Biochemist: The target is the flagellar protein FliT from Bacillales: MEQLVKFIQKTNQLASILEAGLPNEGREDYIQSIHDLLGEREQILKSLPDLSNKLDENVKQQLVNLEKNIYGIMLEQQNMIKKDLQVLQLKKKKNNEYAEPYENVSIDGMFLDKKK

The starting antibody Fv, numbered sequentially along each chain, is: VH: EVQLQQSGPELVQPGASVKISCKTSGYDSEYDYIHWVKQSHGKSLEWIGGIIIDNDFTSYKQSFKDKATLTVDKSSSTAYMELNSLTSEDSAVYYCATVRSGYWGQGTLVTVSA VL: DILLTQSPAILSVSPGERVSFSCRASQSVGKTLHWFQQRINGSPRLLIEYANMLASGIPSRFSGSGSGTDFTLTINSVESEDIADYYCQQRFQQPPTFGSGTKLEIK

Backbone model:
Amino acid sequence: MEQLVKFIQKTNQLASILEAGLPNEGREDYIQSIHDLLGEREQILKSLPDLSNKLDENVKQQLVNLEKNIYGIMLEQQNMIKKDLQVLQLKKKKNNEYAEPYENVSIDGMFLDKKK
Amino acid sequence: EVQLQQSGPELVQPGASVKISCKTSGYDSEYDYIHWVKQSHGKSLEWIGGIIIDNDFTSYKQSFKDKATLTVDKSSSTAYMELNSLTSEDSAVYYCATVRSGYWGQGTLVTVSA
Amino acid sequence: DILLTQSPAILSVSPGERVSFSCRASQSVGKTLHWFQQRINGSPRLLIEYANMLASGIPSRFSGSGSGTDFTLTINSVESEDIADYYCQQRFQQPPTFGSGTKLEIK
């Protein structure tokens, strides 16, 4: 099925970007490209027929493993970003005793929380 | 079964530029992140940057942003790295490699004559 | 940048001996640590990915272990073809970095 092949190709591309590691600079562009690929995958999924009975079990298992790997990397990178923001906030407090107590930085939904 | 074939060795003068090619073949190689690595004589490996052939997504190590330019030719499945303003410190073997598949090109020796 | 420290710089062993290579990271990289072999005049060759997953086509005498900051590559019974430099690499965080390598020599 042509759309299933496209979905797998975009999923492999997403995995490759994630496996290259979280950048220290240019994170906004990095996160945007992940969002774009997640969006492309979702659009392809909407066009796919129900293939639950047509897919080989080996293919299904490979897709499940790939999705688990992607989800794990995204969670790990989300935690790394959260830690880096906490460190920045601590440095800001040390350097400025009257820094405003704002910055409730939420990274929930930074990557779409997709479970397959 | 991914294969990466790099262009041949280069002997160049200081101040010149060189463009190294990395032709990929094999299943889905266009969607893998192709990264470039410098290895100076008998020394450790240093990441330069990477690019995806399919969509031109590119990243650089900050120290190489003004030295290296990564491009692609999607129709030939080829990634390129151009090194500008060459000095003797740029003399090295340069590799292209895939991230997910773990394949490496044969390396391209660049020698900048003193 | 995440520093990878490999030790020792040189290992000299007899054929058939068990040998271990050490790689220590300056901060946790989870399991995102890979091992490469580079024979003289050759390209790097992936041996182990994600600390302990043997790469395709690599002999079972190679194995890897560790997580966090401390990682080990092991060759259970060294063969003459294993003469090479061995590097660890992290891709946990950009820039990806490599250790300085450990040279394996056969007596």
């Amino acid at each position: 099925m042509e759309q299933l092949v496209k979905f797998i190709q975009k999923t492999n591309q997403l995995a490759s970007i994630l496996e290259a590691g979280l950048p220290n600079e240019g994170r906004e562009d990095y996160i945007q490209s992940i969002h774009d690929l997640l969006g492309e995958r979702e659009q392809i999924l909407k066009s796919l027929p129900d293939l639950s009975n047509k897919l080989d079990e080996n293919v299904k298992q490979q897709l499940v493993n790939l999705e688990k790997n992607i989800y794990g990397i995204m969670l790990e990178q989300q935690n790394m970003i959260k830690k880096d923001l906490q460190v920045l906030q601590l440095k800001k407090k040390k350097n400025n005793e009257y820094a405003e107590p704002y910055e409730n930085v939420s990274i929930d939904g930074m990557f779409l929380d997709k479970k397959k | 079964e991914v294969q990466l074939q790099q262009s041949g060795p280069e002997l160049v003068q200081p101040g010149a530029s060189v463009k190294i090619s990395c032709k990929t073949s094999g299943y889905d190689s266009e969607y893998d992140y192709i990264h470039w690595v410098k290895q100076s004589h008998g020394k450790s490996l240093e990441w330069i940057g990477g690019i995806i052939i399919d969509n031109d997504f590119t990243s650089y190590k900050q120290s190489f942003k003004d030295k290296a330019t990564l491009t692609v030719d999607k129709s030939s499945s080829t990634a390129y790295m151009e090194l500008n303003s060459l000095t003797s410190e740029d003399s090295a073997v340069y590799y292209c490699a895939t991230v997910r598949s773990g394949y490496w090109g044969q390396g391209t020796l660049v020698t900048v004559s003193a | 940048d995440i520093l990878l420290t490999q030790s020792p710089a040189i290992l000299s062993v007899s054929p058939g001996e068990r040998v271990s290579f050490s790689c220590r990271a300056s901060q946790s990289v989870g399991k995102t640590l890979h091992w490469f072999q580079q024979r003289i005049n050759g390209s790097p060759r992936l041996l182990i990915e994600y600390a302990n997953m043997l790469a395709s086509g690599i002999p079972s005498r190679f194995s890897g272990s560790g997580s966090g900051t401390d990682f080990t590559l092991t060759i259970n019974s060294v063969e003459s073809e294993d003469i090479a430099d061995y590097y660890c690499q992290q891709r946990f965080q950009q820039p990806p970095t490599f250790g300085s390598g450990t040279k394996l020599e056969i007596k």

Structural biologist: All the structures and binding changes we discuss are computed, not measured.

Biochemist: The first trial pairs VH Asp32Gln with VL Gly30Leu. The aspartate only grazes target Ser16, and the glycine target Glu76. Is this a favourable change?

Structural biologist: No, it is predicted to be unfavourable, so the starting design remains the running best. Neither new residue can be placed reliably, which leaves the cause unclear.

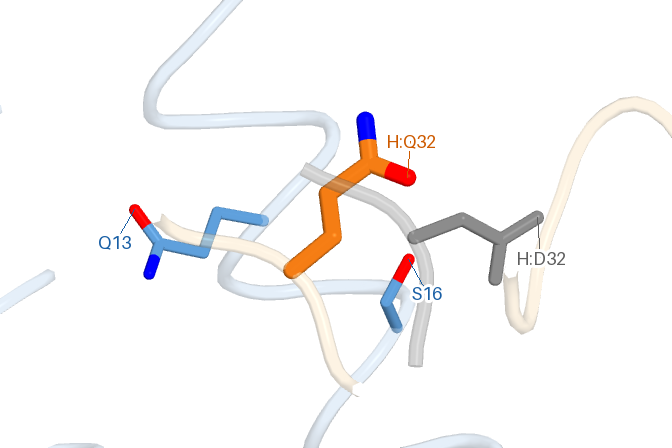
VH Asp32Gln with target Gln13 and Ser16, showing the old side chain in gray, the new one in orange and target residues in blue. In every panel, a dashed line is a polar contact in that particular model; some don't hold up in repeat predictions, and the text doesn't count them.

Biochemist: Next come VH Phe57Tyr and VL Gln93Leu. The phenylalanine rests on target Ile17, Tyr30 and Ser33, while the glutamine hydrogen-bonds to target Asn24 and touches Met80. What is the predicted effect?

Structural biologist: Improvement, and both are carried forward. VH Tyr57 keeps the same partners, while VL Leu93 exchanges the glutamine's contacts for target Leu22. That hydrophobic pairing may help, but neither substitution is tested alone.

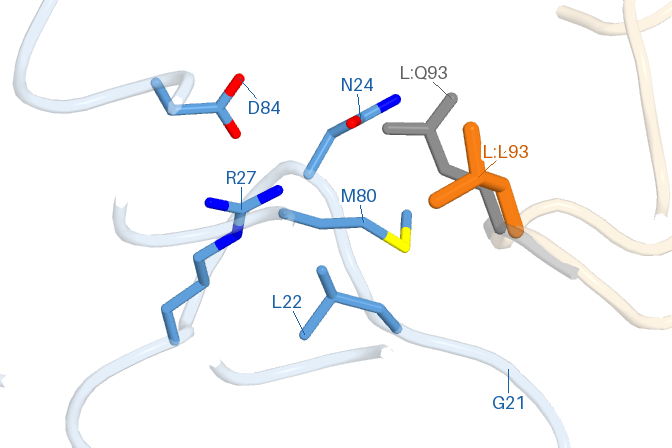
VL Gln93Leu with target residues including Leu22, Asn24 and Met80.

Biochemist: VH Tyr31 hydrogen-bonds to target Gln9, lies against Gln9 and Gln13, and bonds to Ser16 through its backbone. Does Tyr31Val cost us anything?

Structural biologist: Yes, predicted binding weakens, so the tyrosine stays. Valine retains target Gln13 and the backbone bond but loses Gln9, probably because it is short and has no hydroxyl. Elsewhere, VH Arg100 gains contact with target Asn12, and VL Gln94 loses a backbone bond to target Asn24.

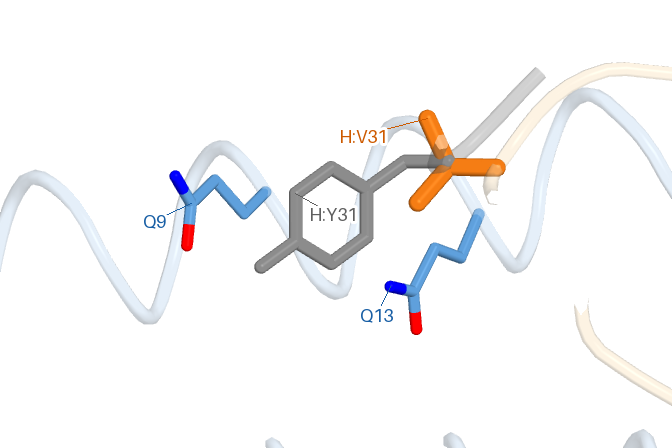
VH Tyr31Val with target Gln9 and Gln13.

Biochemist: VL Phe92, in CDR-L3, sits against target Glu76 and Met80. Which way does Phe92Tyr shift affinity?

Structural biologist: Upward in the prediction, and it joins the running best. The ring keeps both partners, and a backbone-to-backbone hydrogen bond appears with target Leu22. The loop may settle more favourably, but that bond does not use the added hydroxyl, so the contacts do not fully explain the gain.

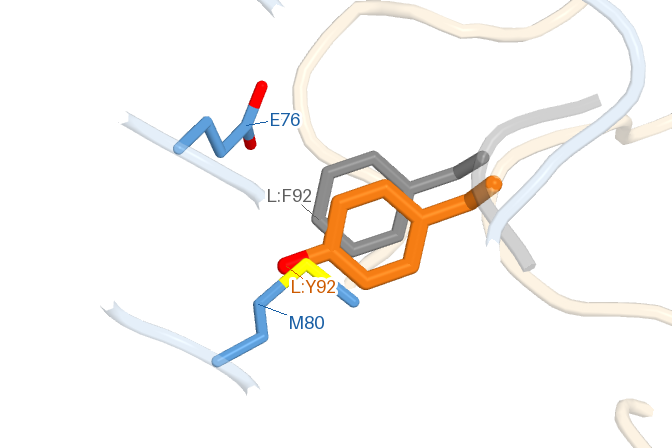
VL Phe92Tyr with target Glu76 and Met80.

Biochemist: Now take VH Tyr31Gly with VH Ile52Tyr. Tyr31 engages target Gln9, Gln13 and Ser16, and the isoleucine touches target Gln13 and Ile17. Is the pair favourable?

Structural biologist: No, it is predicted to be strongly unfavourable and is dropped. Glycine merely brushes target Ser16, and the new tyrosine contacts only target Ile17. VH Tyr33, VH Tyr57 and VL Arg91 also lose contacts. Removing one ring and adding another may disturb how the loops sit, though their effects cannot be separated.

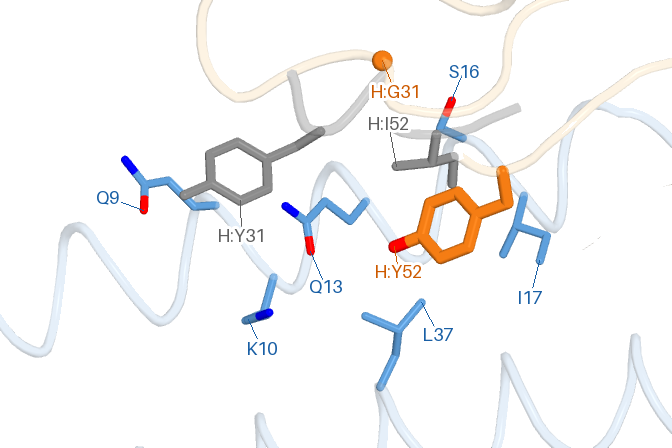
VH Tyr31Gly and Ile52Tyr with target residues including Gln9, Gln13, Ser16 and Ile17.

Biochemist: In CDR-H2, VH Asp54 forms a salt bridge with target Lys10 and touches Gln13, while VH Asn55 skims target Gln13 and Ser33. What is your prediction for Asp54Glu with Asn55Phe?

Structural biologist: Decline, so neither is kept. Phenylalanine nestles against target Gln13, Ile17, Ser33 and Leu37, but glutamate loses the salt bridge despite keeping the charge. Hydrogen bonds from VH Asp28 and Tyr33 go too. The added packing apparently cannot repay those polar losses.

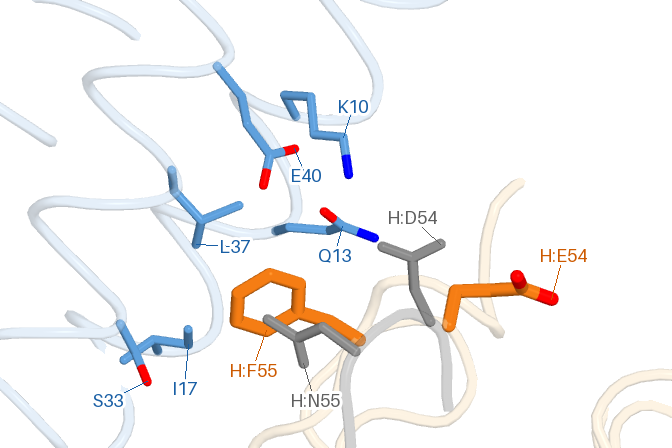
VH Asp54Glu and Asn55Phe with target residues including Lys10, Gln13, Ile17 and Leu37.

Biochemist: What about VH Asp54Leu with VL Leu93Trp? The aspartate pairs with target Lys10, and VL Leu93 now touches target Leu22 and Met80. Is there a cost?

Structural biologist: Yes, a large loss of predicted binding, and the running best stands. No dependable pose emerges, so the new contacts are unknown. Leucine cannot form a salt bridge, and tryptophan may be too bulky, but either explanation is an inference.

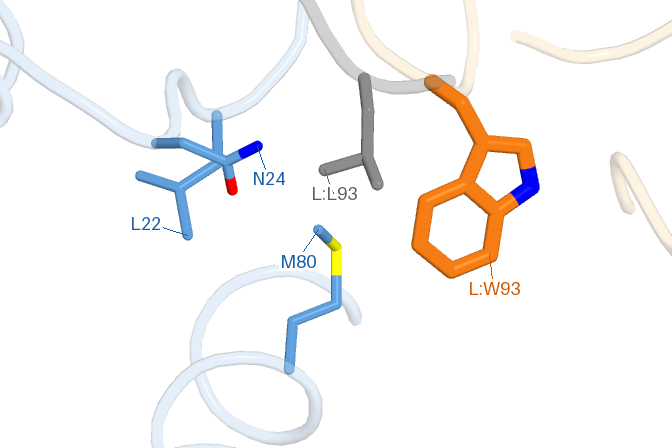
VL Leu93Trp with target Leu22, Asn24 and Met80.

Biochemist: VH Asp28 hydrogen-bonds to target Gln9. VH Arg100, in CDR-H3, runs along target Asn12, Ala15 and Ser16 and forms a salt bridge with Glu19. Where do Asp28Asn and Arg100Phe send affinity?

Structural biologist: Sharply downward in the prediction, so both are discarded. The pose is too uncertain to assign contacts. Leaving target Glu19 without that positive partner is a plausible cause, although the asparagine could contribute.

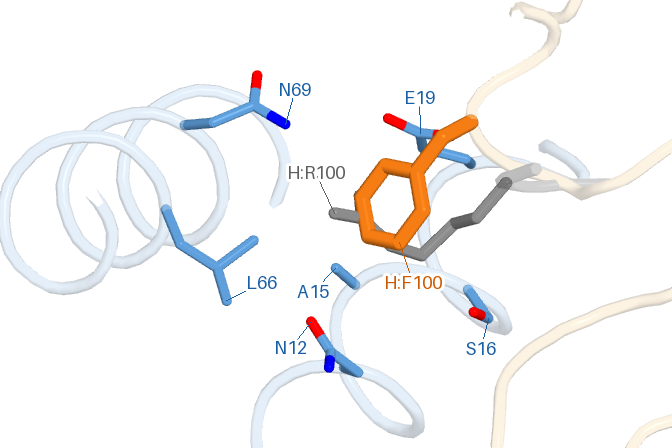
VH Arg100Phe with target residues including Asn12, Ala15, Ser16 and Glu19.

Biochemist: The next trial combines VH Tyr31His and VL Leu93Ala. The tyrosine meets target Gln9, Gln13 and Ser16, and the leucine target Leu22 and Met80. Is that favourable?

Structural biologist: No, predicted binding is far worse, and neither is retained. Histidine makes no lasting contact, and alanine only grazes target Gly21, Leu22 and Met80. VH Tyr33, VH Tyr57 and VL Arg91 lose contacts as well. Shrinking side chains on both chains probably loosens the whole fit.

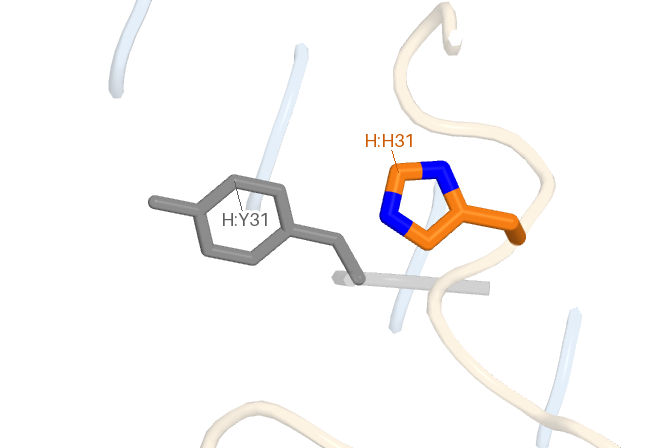
VH Tyr31His, with the old binder laid onto the new pose and no target residue close enough to draw.

Biochemist: VH Tyr33 lies against target Ser16 and Ala20, with a backbone bond to Ser16. VL Thr32 has no consistent partner. What is expected from VH Tyr33Phe with VL Thr32Arg?

Structural biologist: Improvement, making this the running best. Phenylalanine preserves the tyrosine's contacts, while arginine reaches target Ile73 and forms a salt bridge with Glu76. VL Gln94 loses its backbone bond to target Asn24. The new charge pair is a likely contributor, though this trial does not isolate it.

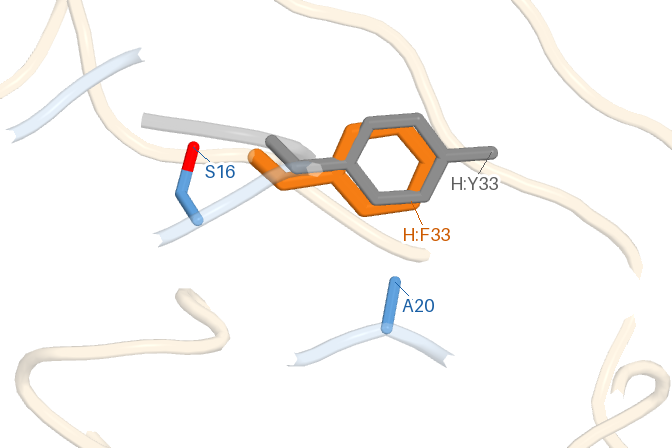
VH Tyr33Phe with target Ser16 and Ala20.

Biochemist: VH Asn55 only brushes target Gln13. Does Asn55Arg cost any binding?

Structural biologist: No, predicted binding holds about level, and the asparagine stays. Arginine gains a salt bridge with target Glu40, a hydrogen bond to Gln13 and contact with Leu37. However, it sits near the like charge of target Lys10, and VH Asp28 and Tyr31 lose contacts. The gains and losses seem to cancel.

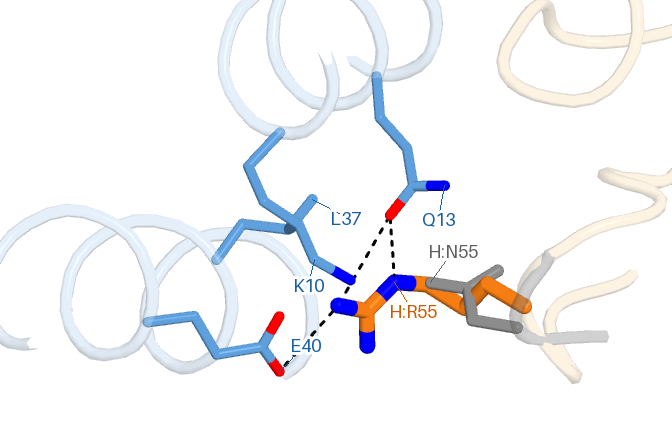
VH Asn55Arg with target Lys10, Gln13, Leu37 and Glu40.

Biochemist: Now VH Val99Thr comes with VL Gly30Ser and Lys31Asn. The valine touches target Glu19, and neither VL residue has a stable contact. Which way does affinity move?

Structural biologist: It is predicted to rise, and all three are carried forward. Threonine still touches target Glu19, serine hydrogen-bonds to target Glu76, and asparagine finds no steady partner. VL Tyr50 also gains contact with target Glu19. Small hydroxyl side chains plausibly suit these acidic surroundings, but the credit belongs to the set.

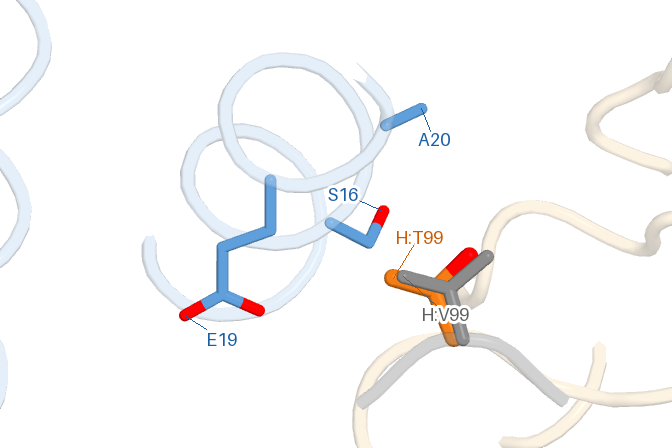
VH Val99Thr with target Ser16, Glu19 and Ala20.

Biochemist: VL Asn52, in CDR-L2, makes no persistent contact with the target. Is Asn52Ser favourable?

Structural biologist: It is predicted to be neutral and is not adopted. Serine finds no partner either, presumably because this position lies outside the interface.

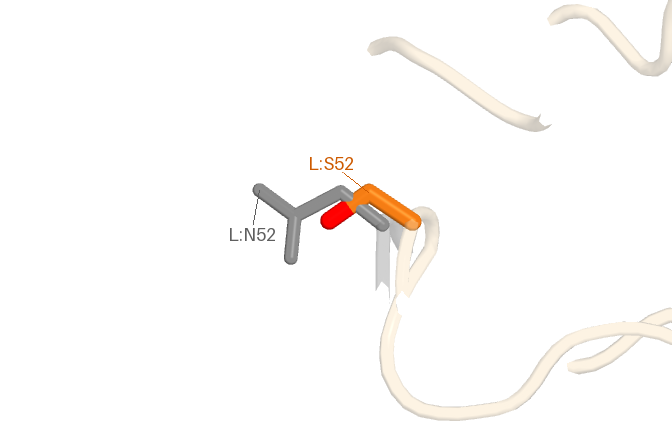
VL Asn52Ser, with no target residue near enough to draw.

Biochemist: Consider VH Tyr57Lys with VL Tyr50Leu and Arg91His. VH Tyr57 covers target Ile17, Tyr30 and Ser33, and VL Tyr50 hydrogen-bonds to target Glu19 and Asn69. VL Arg91 bonds to the backbone of target Glu19 and touches Ala20. What is the prediction, in brief?

Structural biologist: A steep decline, so the running best is unchanged. Lysine only skims target Asp29 and Ser33, leucine has no steady contact, and histidine keeps just the backbone bond. VH Tyr31 and Asp54 lose contacts, although VL Arg32 gains a bond to target Asn69. Losing both tyrosines' interactions probably hurts, but no single substitution can be blamed.

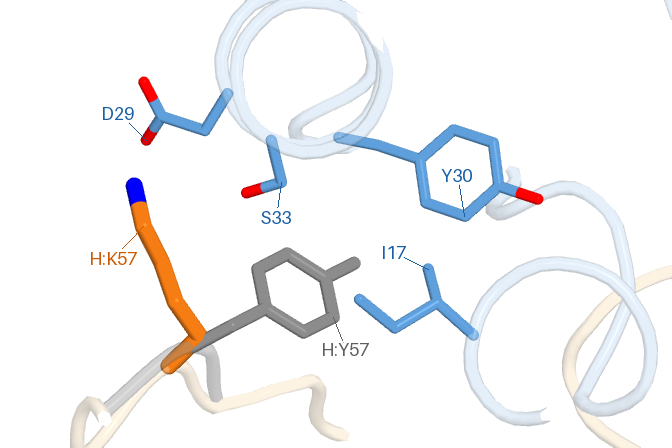
VH Tyr57Lys with target Ile17, Asp29, Tyr30 and Ser33.

Biochemist: VL Arg32Thr, Tyr92Phe and Leu93Gln each restore a starting residue. On the target, the arginine engages Ile73 and Glu76, the tyrosine Leu22, Glu76 and Met80, and the leucine Leu22. Does going back cost anything?

Structural biologist: Yes, modelled binding falls, and the reversions are dropped. Threonine loses the arginine's contacts, glutamine shifts to target Met80, and VH Arg100 loses target Asn12. Phenylalanine keeps the tyrosine's contacts, including the backbone bond. The missing salt bridge is therefore the leading suspect, though it is not tested alone.

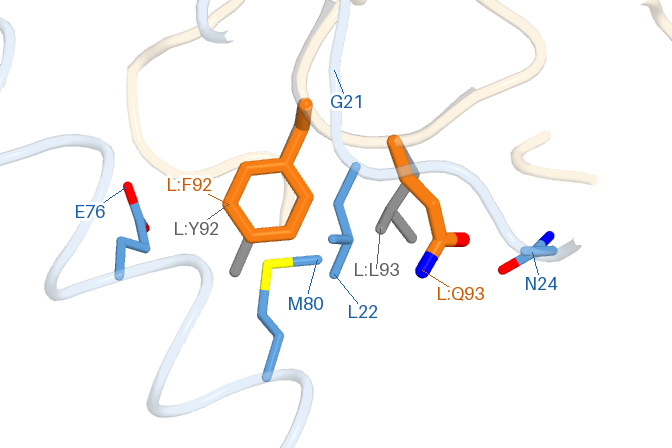
VL Tyr92Phe and Leu93Gln with target residues including Leu22, Glu76 and Met80.

Biochemist: VH Phe33 rests on target Ser16 and Ala20, and VL Leu93 on target Leu22. In which direction do VH Phe33Leu and VL Leu93Gln move affinity?

Structural biologist: Neither, as predicted affinity is about unchanged, so the running best stays. The new leucine keeps target Ser16 but loses Ala20, while glutamine trades target Leu22 for a hydrogen bond to Asn24. VH Tyr31, Asp54 and Tyr57 lose some contact. The new bond may compensate, which suggests that VL position 93 need not be hydrophobic.

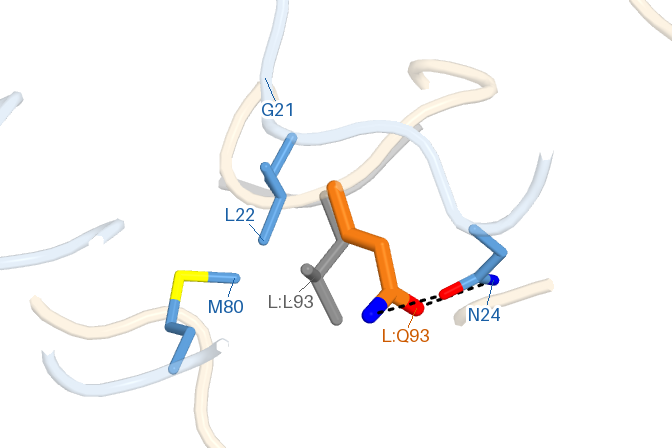
VL Leu93Gln with target Gly21, Leu22, Asn24 and Met80.

Biochemist: Which design is best overall?

Structural biologist: The one carrying VH Tyr33Phe, Phe57Tyr and Val99Thr with VL Gly30Ser, Lys31Asn, Thr32Arg, Phe92Tyr and Gln93Leu. It is predicted to bind far better than the start, with a confidently modelled interface.

Its sequence is: VH: EVQLQQSGPELVQPGASVKISCKTSGYDSEYDFIHWVKQSHGKSLEWIGGIIIDNDYTSYKQSFKDKATLTVDKSSSTAYMELNSLTSEDSAVYYCATTRSGYWGQGTLVTVSA VL: DILLTQSPAILSVSPGERVSFSCRASQSVSNRLHWFQQRINGSPRLLIEYANMLASGIPSRFSGSGSGTDFTLTINSVESEDIADYYCQQRYLQPPTFGSGTKLEIK

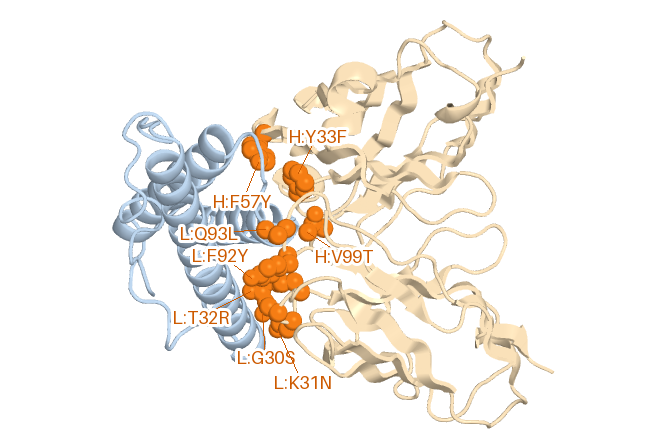
The whole final complex, with the target in pale blue, the binder in pale orange and side chains that differ from the start as orange spheres.

Biochemist: So what does this target want from a binder?

Structural biologist: The predictions favour aromatic packing on its helices, supported by well-placed opposite charges. Tyrosine is preferred over valine at VH 31, beside target Gln9 and Gln13, and over phenylalanine at VL 92, beside target Glu76 and Met80. Those two preferences rest on single substitutions.

Combined substitutions suggest keeping an aromatic ring at VH 57 against target Ile17 and Tyr30, along with three charge pairs: VH Asp54 with target Lys10, VH Arg100 with target Glu19, and VL Arg32 with target Glu76. VL Tyr50 and Ser30 add hydrogen bonds to those glutamates, while VL Gln94 holds the target loop around Leu22. There appears to be some freedom at VH 33 and VL 52, and VL 93 accepts leucine or glutamine.

The predictions argue against shrinking VH Tyr31, breaking those charge pairs or, less certainly, putting a tiny or very bulky residue at VL 93. They also give no reward for new contacts around VH 55 that come at the expense of existing ones.